# Side-chain swaps in a minibinder against Q9ZU90

The target is the protein with UniProt accession Q9ZU90: MKTELEEEEEEEWRSVHEVLLIVLPYLHSLFELLSMIRVSRSLRDAIRDETALWTKLVIEPPLSSRLTDDILSEFSSKSAGKLKTLILRQCLMVTNKGLRRVVDANPLITKIIVPGCSGLTPEGIMECVESLSKNNHKLETLHINGVNGFTKQHLSALYTYLSSEGTIDLEVCPKCDEVRMIPSCSRESCNQKQRKCRGCWLCIPRCAECAVCLVGSDTESQEAACGNDDVLCLECWLVLPKCRFCNKPYCTNHSSRRHEIAITDAASRPSFECEACYYRAGTNPYEVDYQI

The starting design is a 100-residue minibinder: TDQERINDYMQEANELQDEGNYELAVLMFFLAIFISREHNDKTMVAQIYNRLATLFSQMGNHELAIWWYLFALDVATELGDQETIQDVRDELERIKSQHE

Computed backbone of the complex, before any changes:
């Protein structure tokens, strides 16, 4: 029988590997993986050797702003050809060549989610999807909102490569007849069967935060700090933090543009300065220089 | 309960971090953060981001520390948590001064 001291020592020797196995089902983000591989060589080696972790590759802001084709290829190679889900959000430096390289190396991909990747083109997407269709492989999900220049012909061809229940986040707008993203609206009066507010962002005024349509009662439209005619419904405007000087909020997607103001009074509401007000004042902001 | 699990993971992670056992501390922080995200507990998420940033700063990895501080700052700003905002700004200034 082990002594009480030996049992305590064994309980204190919980291995990094045992805890990593518990964490494994929840790891999806590249940034989380990057953080863990920088802790120790032991974690790096365990994560590298666990190829199941690399069936899903997710790259989002802020890391997405630094992602080049070469860096993307390096990270995707860790899947050893087993990548199934590729999510690149706002990766402006990724080109058709970089995406094609990943797709060619990973023939099992069923989900391509690349919103806001403006370095990609419809032709580049078509080539990637066509390459994946070999050997009767069917793509399940294709999210390409933010890639400019899709036509009805592109959309029709893309659907020939998807599974029968596959989805594309673009469709023909019933208002302008262009291939666009058509947001869903949570208003009860906008039942999808009725399609009263069905249309793209250019055809239907919508809240920049929650995407509800702003047709009908126009008293709900409020100006956002985001610019470019962005507006908010009253409900979102009321709950979003406001610029201290102009009283306009950013939507959540643009919240990184806030310049924080130190609170000098515990009773004061939290506040920030929007970009327009900040640069008008000519302040010298604190800046953090970062590289990965 | 899940809240009790979060608190236990956070306590354990903080103790491990103080002992310099960064491998287990990071993993415990990730366990806490996954549960916190599932419950949409943004206050706890911001605290854990700040702890991760401090951990990487202690390890000398200032690049990752800055990124985790920026994540913490973003969430704390959304919540209006001025104490966290000020703590993060103080740590970012400390890192900047080490590079001068």
């Amino acid at each position: 029988m082990k002594t009480e001291l030996e049992e305590e020592e064994e309980e204190e020797w919980r291995s990094v590997h045992e805890v990593l196995l518990i964490v494994l089902p929840y790891l999806h983000s590249l940034f989380e993986l990057l953080s863990m591989i920088r802790v120790s060589r032991s974690l790096r080696d365990a994560i590298r050797d666990e190829t199941a972790l690399w069936t899903k590759l997710v790259i989002e802001p802020p890391l997405s702003s630094r992602l080049t084709d070469d860096i993307l290829s390096e990270f995707s190679s860790k899947s050893a050809g087993k990548l199934k889900t590729l999510i690149l959000r706002q990766c402006l430096m990724v080109t058709n060549k970089g995406l094609r390289r990943v797709v060619d190396a990973n023939p099992l991909i069923t989900k391509i989610i690349v919103p806001g990747c403006s370095g990609l083109t419809p032709e580049g997407i078509m080539e990637c999807v066509e390459s994946l269709s070999k050997n009767n492989h069917k793509l399940e999900t294709l999210h390409i909102n933010g890639v400019n220049g899709f036509t009805k012909q592109h959309l029709s061809a893309l659907y020939t490569y998807l599974s029968s229940e596959g989805t594309i986040d673009l469709e023909v707008c019933p208002k302008c007849d262009e291939v666009r993203m058509i947001p869903s609206c949570s208003r009860e009066s906008c039942n999808q069967k009725q399609r009263k507010c069905r249309g793209c962002w250019l055809c239907i005024p919508r809240c920049a935060e929650c995407a509800v349509c702003l047709v009908g009662s126009d008293t709900e439209s409020q100006e956002a700090a985001c610019g470019n005619d962005d507006v908010l419904c009253l409900e979102c405007w009321l709950v979003l933090p406001k610029c201290r000087f102009c009283n306009k909020p950013y939507c959540t997607n643009h919240s990184s543009r806030r310049h924080e103001i130190a609170i000098t009074d515990a009773a004061s509401r939290p506040s920030f300065e929007c970009e327009a007000c900040y640069y008008r004042a000519g302040t010298n902001p604190y800046e953090v220089d970062y590289q990965i | 309960t899940d809240q009790e699990r979060i608190n236990d993971y956070m306590q354990e992670a903080n103790e491990l971090q103080d002992e310099g056992n960064y491998e287990l501390a990071v993993l415990m922080f990730f366990l806490a953060i996954f549960i916190s995200r599932e419950h949409n507990d943004k206050t706890m998420v911001a605290q854990i981001y700040n702890r991760l940033a401090t951990l990487f700063s202690q390890m000398g990895n200032h690049e990752l520390a800055i990124w985790w501080y920026l994540f913490a700052l973003d969430v704390a700003t959304e919540l209006g948590d001025q104490e966290t905002i000020q703590d993060v700004r103080d740590e970012l200034e400390r890192i900047k001064s080490q590079h001068e």

Binder helix 2 lies along a hydrophobic stretch of the target that includes V16, V19, V23 and M36. Helices 3 and 4 cover target F31, S35, R38, V39 and P62, while helix 5 reaches target E260. All structures and binding changes here are computed predictions, not measurements.

Each round makes swaps in the parent sequence, the best binder design so far.

## Round 1: E38Y/L70R

E38Y/L70R likely makes the binder neither tighter nor looser than the starting design, which stays the parent. Position 38, in helix 2, has no stable target contact with either side chain. In helix 4, arginine gives up the contact between L70 and target Y290, while binder E63 gains a salt bridge to target R66.

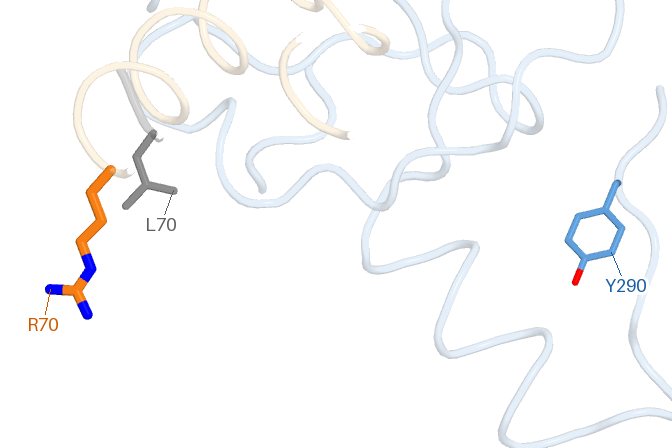
L70R near target Y290, with the old side chain gray, the new one orange and target residues blue. Each close-up shows one of several predicted models, with close polar atoms joined by dashes; the text goes by what most predictions agree on, which may be fewer bonds.

## Round 2: F56M/L70R

With F56M/L70R, the parent is predicted to remain by far the better binder. F56, in helix 3, rests against target S35 and V39, and the variant cannot be placed reliably on the target. Since L70R is tolerated in round 1, the probable cause is trading a broad, rigid ring for flexible methionine.

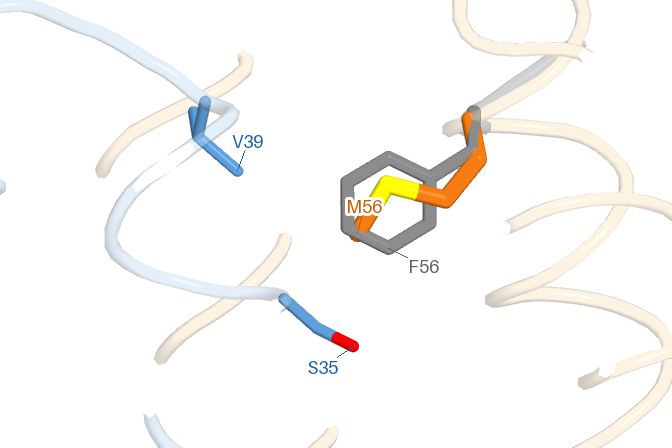
F56M near target S35 and V39, with the old binder laid onto the new pose.

## Round 3: L70K

Against the parent sequence, L70K wins on predicted affinity and is carried forward. Lysine leaves target Y290 without finding a new partner. Elsewhere, binder L27 gains target M36 and L43, binder E63 pairs with target R66, and binder F34 loses target V23. Similar changes accompany the tie in round 1, so the contacts do not fully explain this gain.

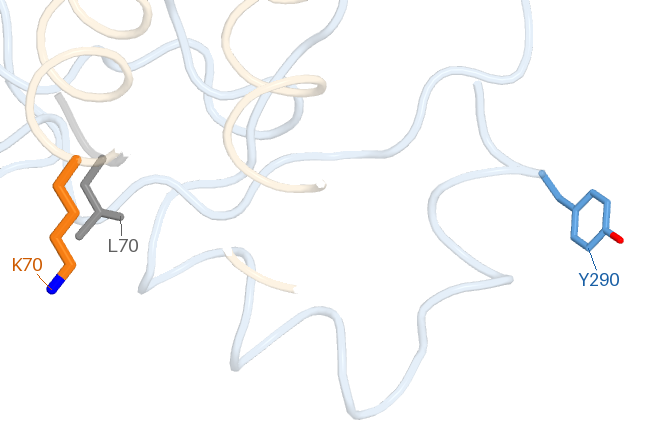
L70K near target Y290.

## Round 4: V26L/K70R

V26L/K70R likely makes a much looser binder, and the parent stays. In helix 2, the larger leucine keeps the contact with target V39 and adds M36, while position 70 remains unengaged. Leucine may crowd a space suited to valine, although the contacts alone do not account for the drop.

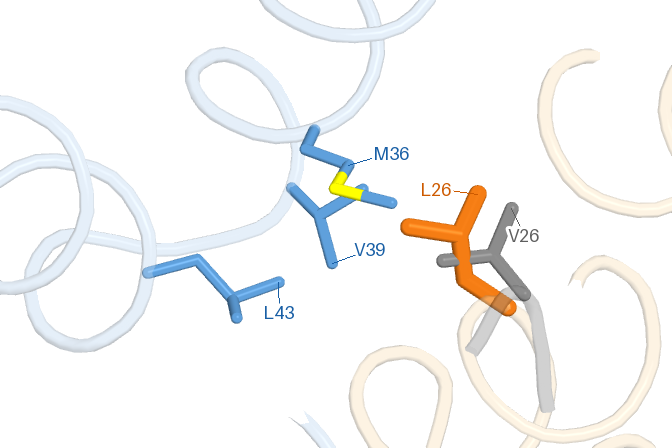
V26L among target M36, V39 and L43.

## Round 5: K70R/Q82F

K70R/Q82F is expected to match the parent as a binder and is not kept. In helix 5, phenylalanine touches target P270 just as glutamine does, so the ring finds no further partner. R70 stays free, and its tolerance here points to V26L as the problem in round 4.

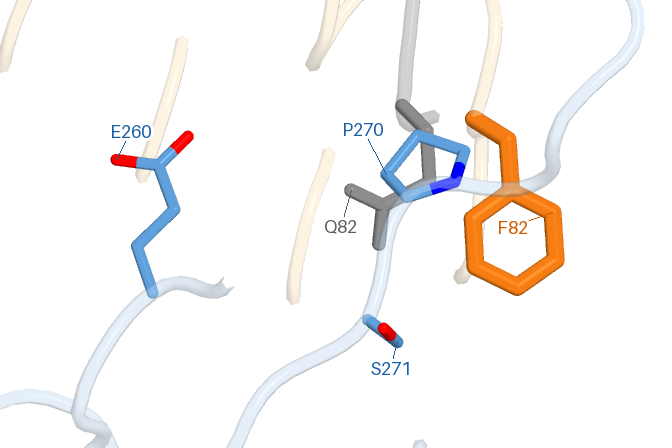
Q82F near target E260, P270 and S271.

## Round 6: K70R/Q86F

K70R/Q86F ties on modelled affinity, leaving the parent unchanged. Neither position 70 nor position 86, in helix 5, holds a lasting target contact before or after. A salt bridge appears between binder E12 and target R14, with no net benefit.

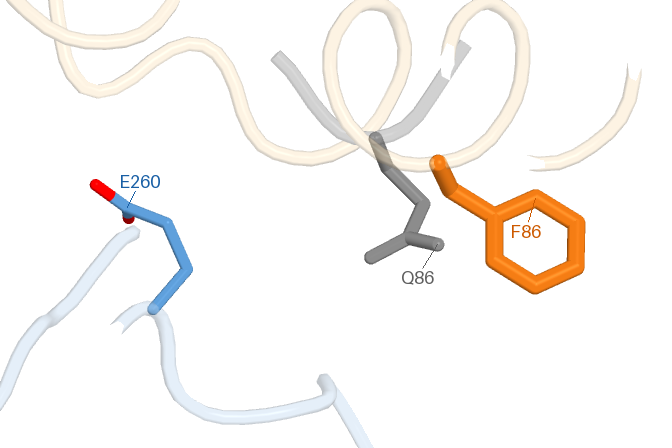
Q86F near target E260.

## Round 7: M59L/K70R

M59L/K70R likely makes a slightly tighter binder and becomes the parent sequence. In helix 3, leucine takes over methionine's contact with target V39, while R70 has no partner. The less flexible leucine may settle against valine at a lower cost, though the swap is not tested alone.

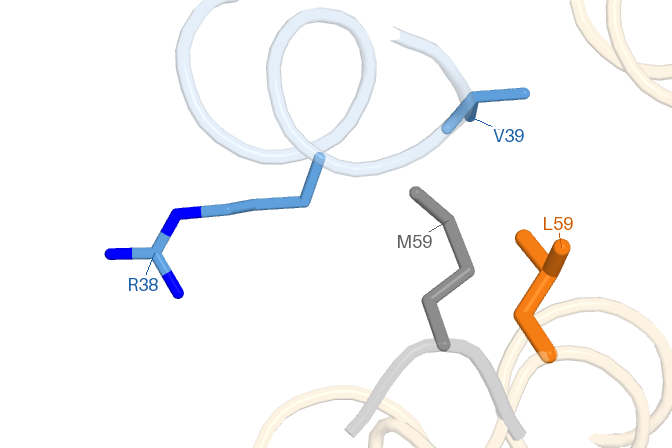
M59L beside target R38 and V39.

## Round 8: L59M/L64F

With L59M/L64F, the parent is predicted to be matched as a binder, so it stays. Methionine still meets target V39. In helix 4, F64 keeps leucine's contacts with target F31, S35 and R38 and adds L34, and the binder shifts position. A benefit from the ring could be offsetting the loss of L59.

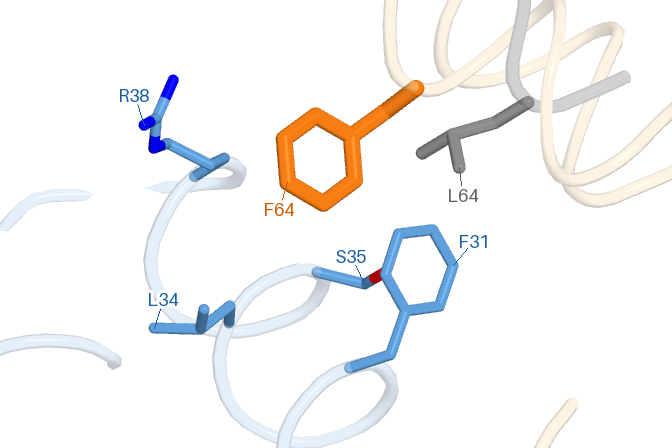
L64F among target F31, L34, S35 and R38.

## Round 9: F30M/L59M

F30M/L59M loses on predicted affinity and is dropped. Position 30, in helix 2, still touches target E32 and M36, and position 59 still touches target V39. However, binder L27 loses target L20 and V23, and binder E12 and E19 approach the like-charged target E11. The F30 ring may help seat the helix, though L59M could share the blame.

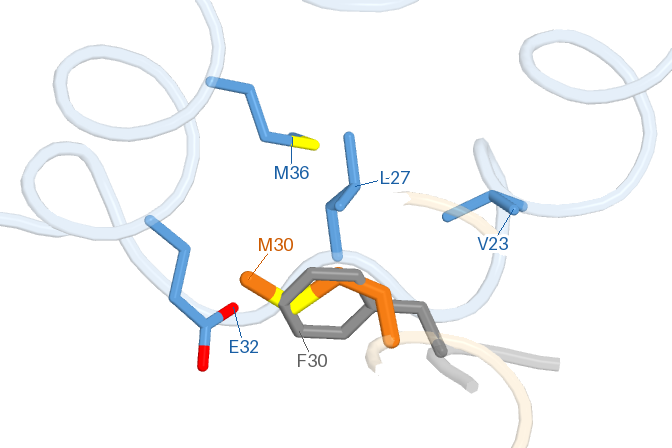
F30M among target V23, L27, E32 and M36.

## Round 10: L59M/D74Y

L59M/D74Y likely loosens binding, so the parent stands. M59 retains target V39. In helix 4, tyrosine reaches target P61 and P62 where aspartate has no regular contact, but the binder shifts and its R70 comes close to target R66. Repulsion between these arginines, together with the loss of L59, may outweigh the new packing.

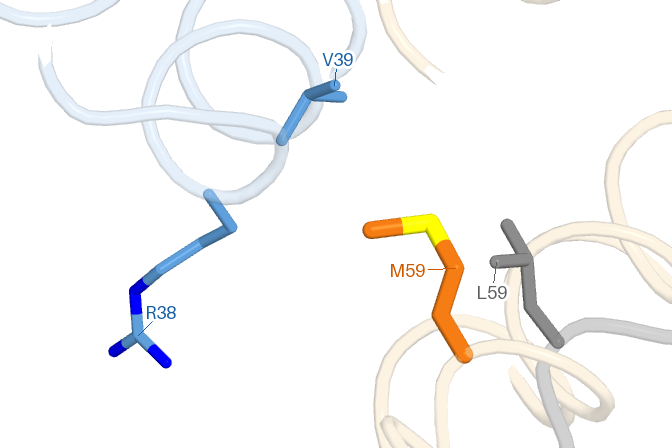
L59M beside target R38 and V39.

## Round 11: I33L/N61E/W67Y

I33L/N61E/W67Y is expected to outperform the parent as a binder, and all three swaps are kept. Loop residue N61 only grazes target R38, whereas glutamate lies against it and forms a salt bridge. In helix 4, Y67 preserves tryptophan's contacts with target F31 and P62, and position 33, in helix 2, stays off the interface. The charge pair is a plausible explanation, but its contribution is not isolated.

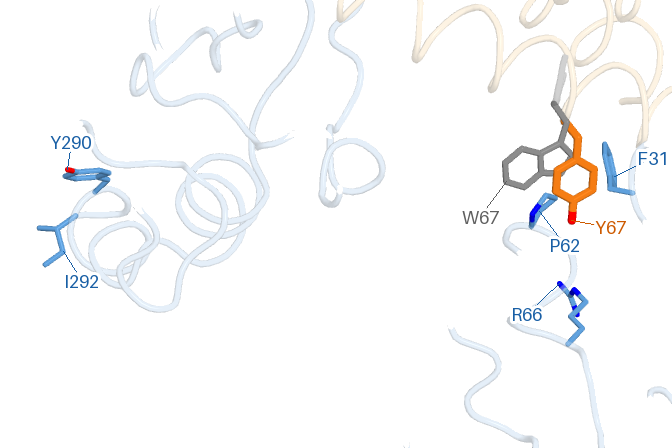
W67Y near target F31, P62, R66, Y290 and I292.

## Round 12: Y67H/L73Y/Q86Y

Y67H/L73Y/Q86Y ties on computed affinity and is set aside. Histidine keeps target F31 and P62. Both new tyrosines firm up glancing contacts: Y73, in helix 4, leans on target E260, and Y86 hydrogen-bonds to the backbone of target I263 and T264. Binder E23 also nears the acidic target E12, which may cancel any gain.

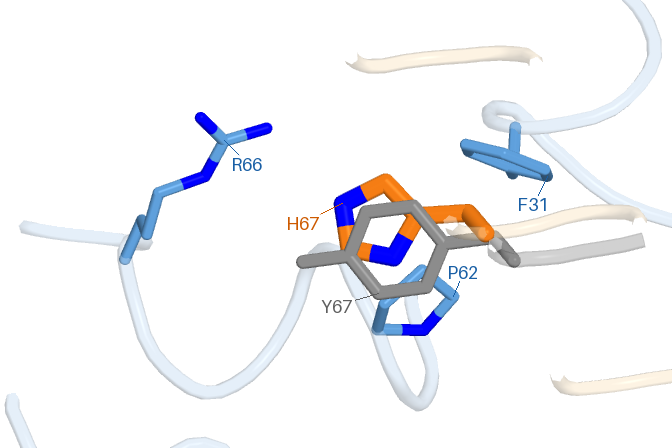
Y67H near target F31, P62 and R66.

## Round 13: Y67W/R70E/K96E

Y67W/R70E/K96E likely makes a looser binder than the parent and is discarded. Tryptophan reaches target L63 and R66 as well as F31 and P62. E70 loses arginine's faint contact with target E260, and position 96, in helix 5, remains unengaged. Meanwhile, binder L24 and L27 lose target V19 and V16, respectively. Poorer seating of helix 2 may be responsible, but no single swap can be blamed.

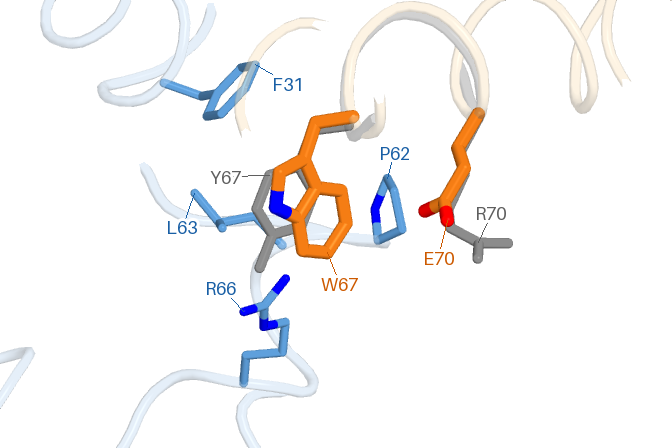
Y67W/R70E near target F31, P62, L63 and R66, with the old binder laid onto the new pose.

## Round 14: L64F/R70Q/F71L/K96E

With L64F/R70Q/F71L/K96E, the parent is predicted to be outperformed as a binder, and the variant replaces it. F64 spreads beyond target F31 and R38 onto L34 and S35. Further along helix 4, the smaller L71 keeps target F31 and P62, and binder Y67 gains target L63. Neither Q70 nor E96 holds a target contact.

L64F appears in a tie in round 8, so context seems to matter. Keeping L59 or shrinking position 71 may let the ring pay off, or the gain may come from the other swaps.

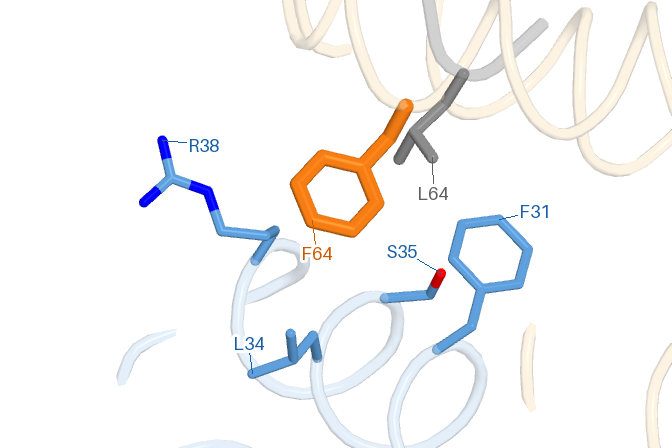
L64F among target F31, L34, S35 and R38.

## Round 15: T77N

Against the parent sequence, T77N ties on predicted affinity and is not adopted. This helix 4 residue trades packing against target R258 for S256 but keeps its backbone hydrogen bond to R258. Such a bond need not depend on the side chain, which may explain the tolerance.

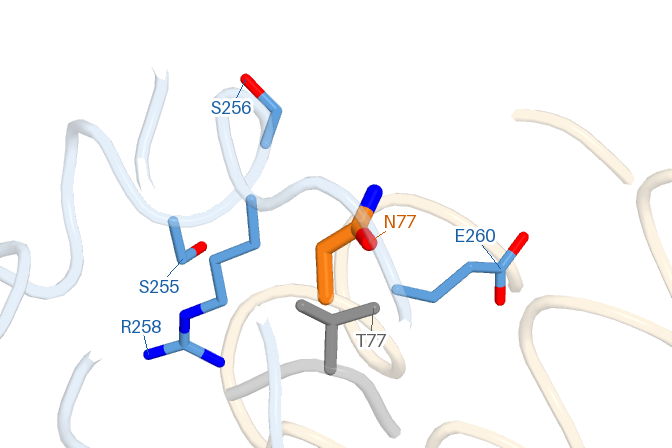
T77N near target S255, S256, R258 and E260.

## Round 16: Q82R/R89E

Q82R/R89E likely leaves binding neither tighter nor looser, and the parent stays. R82 keeps target P270 and forms a salt bridge with target E260, while position 89, also in helix 5, loses its contact with E260. One arginine effectively replaces another at the same acidic residue, which may be an even trade.

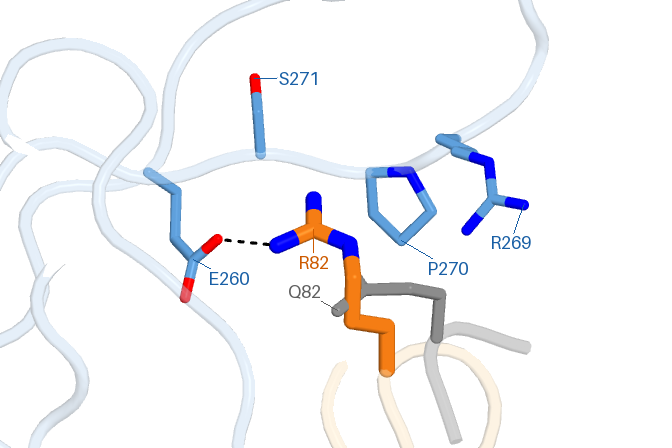
Q82R near target E260, R269, P270 and S271.

## Round 17: G80I

G80I is expected to match the parent as a binder and is not kept. The loop glycine only brushes target P241 and P270, whereas isoleucine nestles against both, plus R258 and F272. Binder T77 loses its packing against target R258, and giving up glycine may strain the loop, so costs could balance gains.

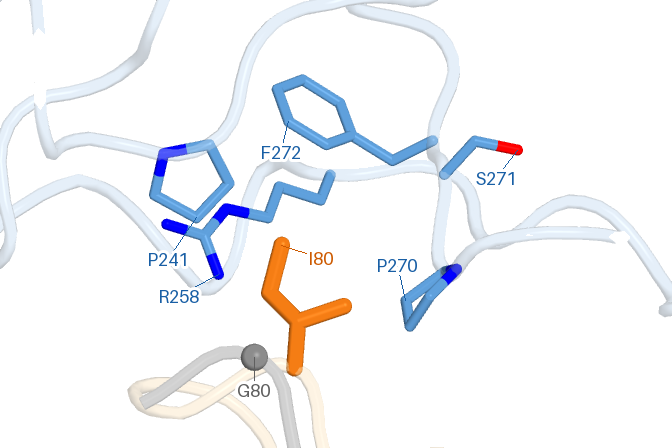
G80I among target P241, R258, P270, S271 and F272.

## The final design

The best design comes from round 14 and is predicted to bind far better than the start. It carries I33L/M59L/N61E/L64F/W67Y/L70Q/F71L/K96E, and its interface is modelled with confidence.

Final sequence: TDQERINDYMQEANELQDEGNYELAVLMFFLALFISREHNDKTMVAQIYNRLATLFSQLGEHEFAIYWYQLALDVATELGDQETIQDVRDELERIESQHE

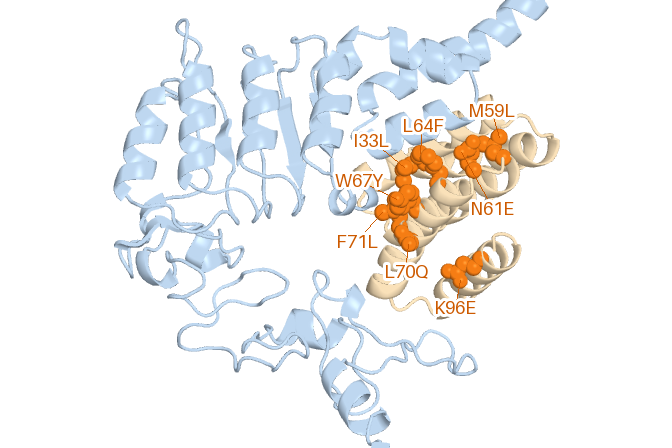
The final complex, with the target pale blue, the binder pale orange and side chains that differ from the start as orange spheres.

## What this target wants from a binder

The predictions favor a closely fitted hydrophobic core. Binder L24, L27, L31 and F34 cover the target's nonpolar stretch from V16 to L27. Beside them, compact valine is favored at binder position 26, phenylalanine at 30 and 56, and perhaps leucine at 59. Around target F31, the best combination is aromatic F64, Y67 and W68 with aliphatic L71.

Polar partners border this core. Binder E61 pairs with target R38 and binder R37 with target E32, while binder E23, Y67 and W68 hydrogen-bond to target S40, R66 and S35, respectively. Binder position 70 needs no direct contact, and lysine, arginine and glutamine each appear there in an improved design.

The predictions argue against enlarging binder V26, replacing F30 or F56 with methionine, placing tyrosine at 74, or bringing like charges together, though each warning comes from combined swaps. Extra contacts from binder positions 73, 80, 82 and 86 bring no clear predicted gain, so preserving the fit of the core comes before widening the interface.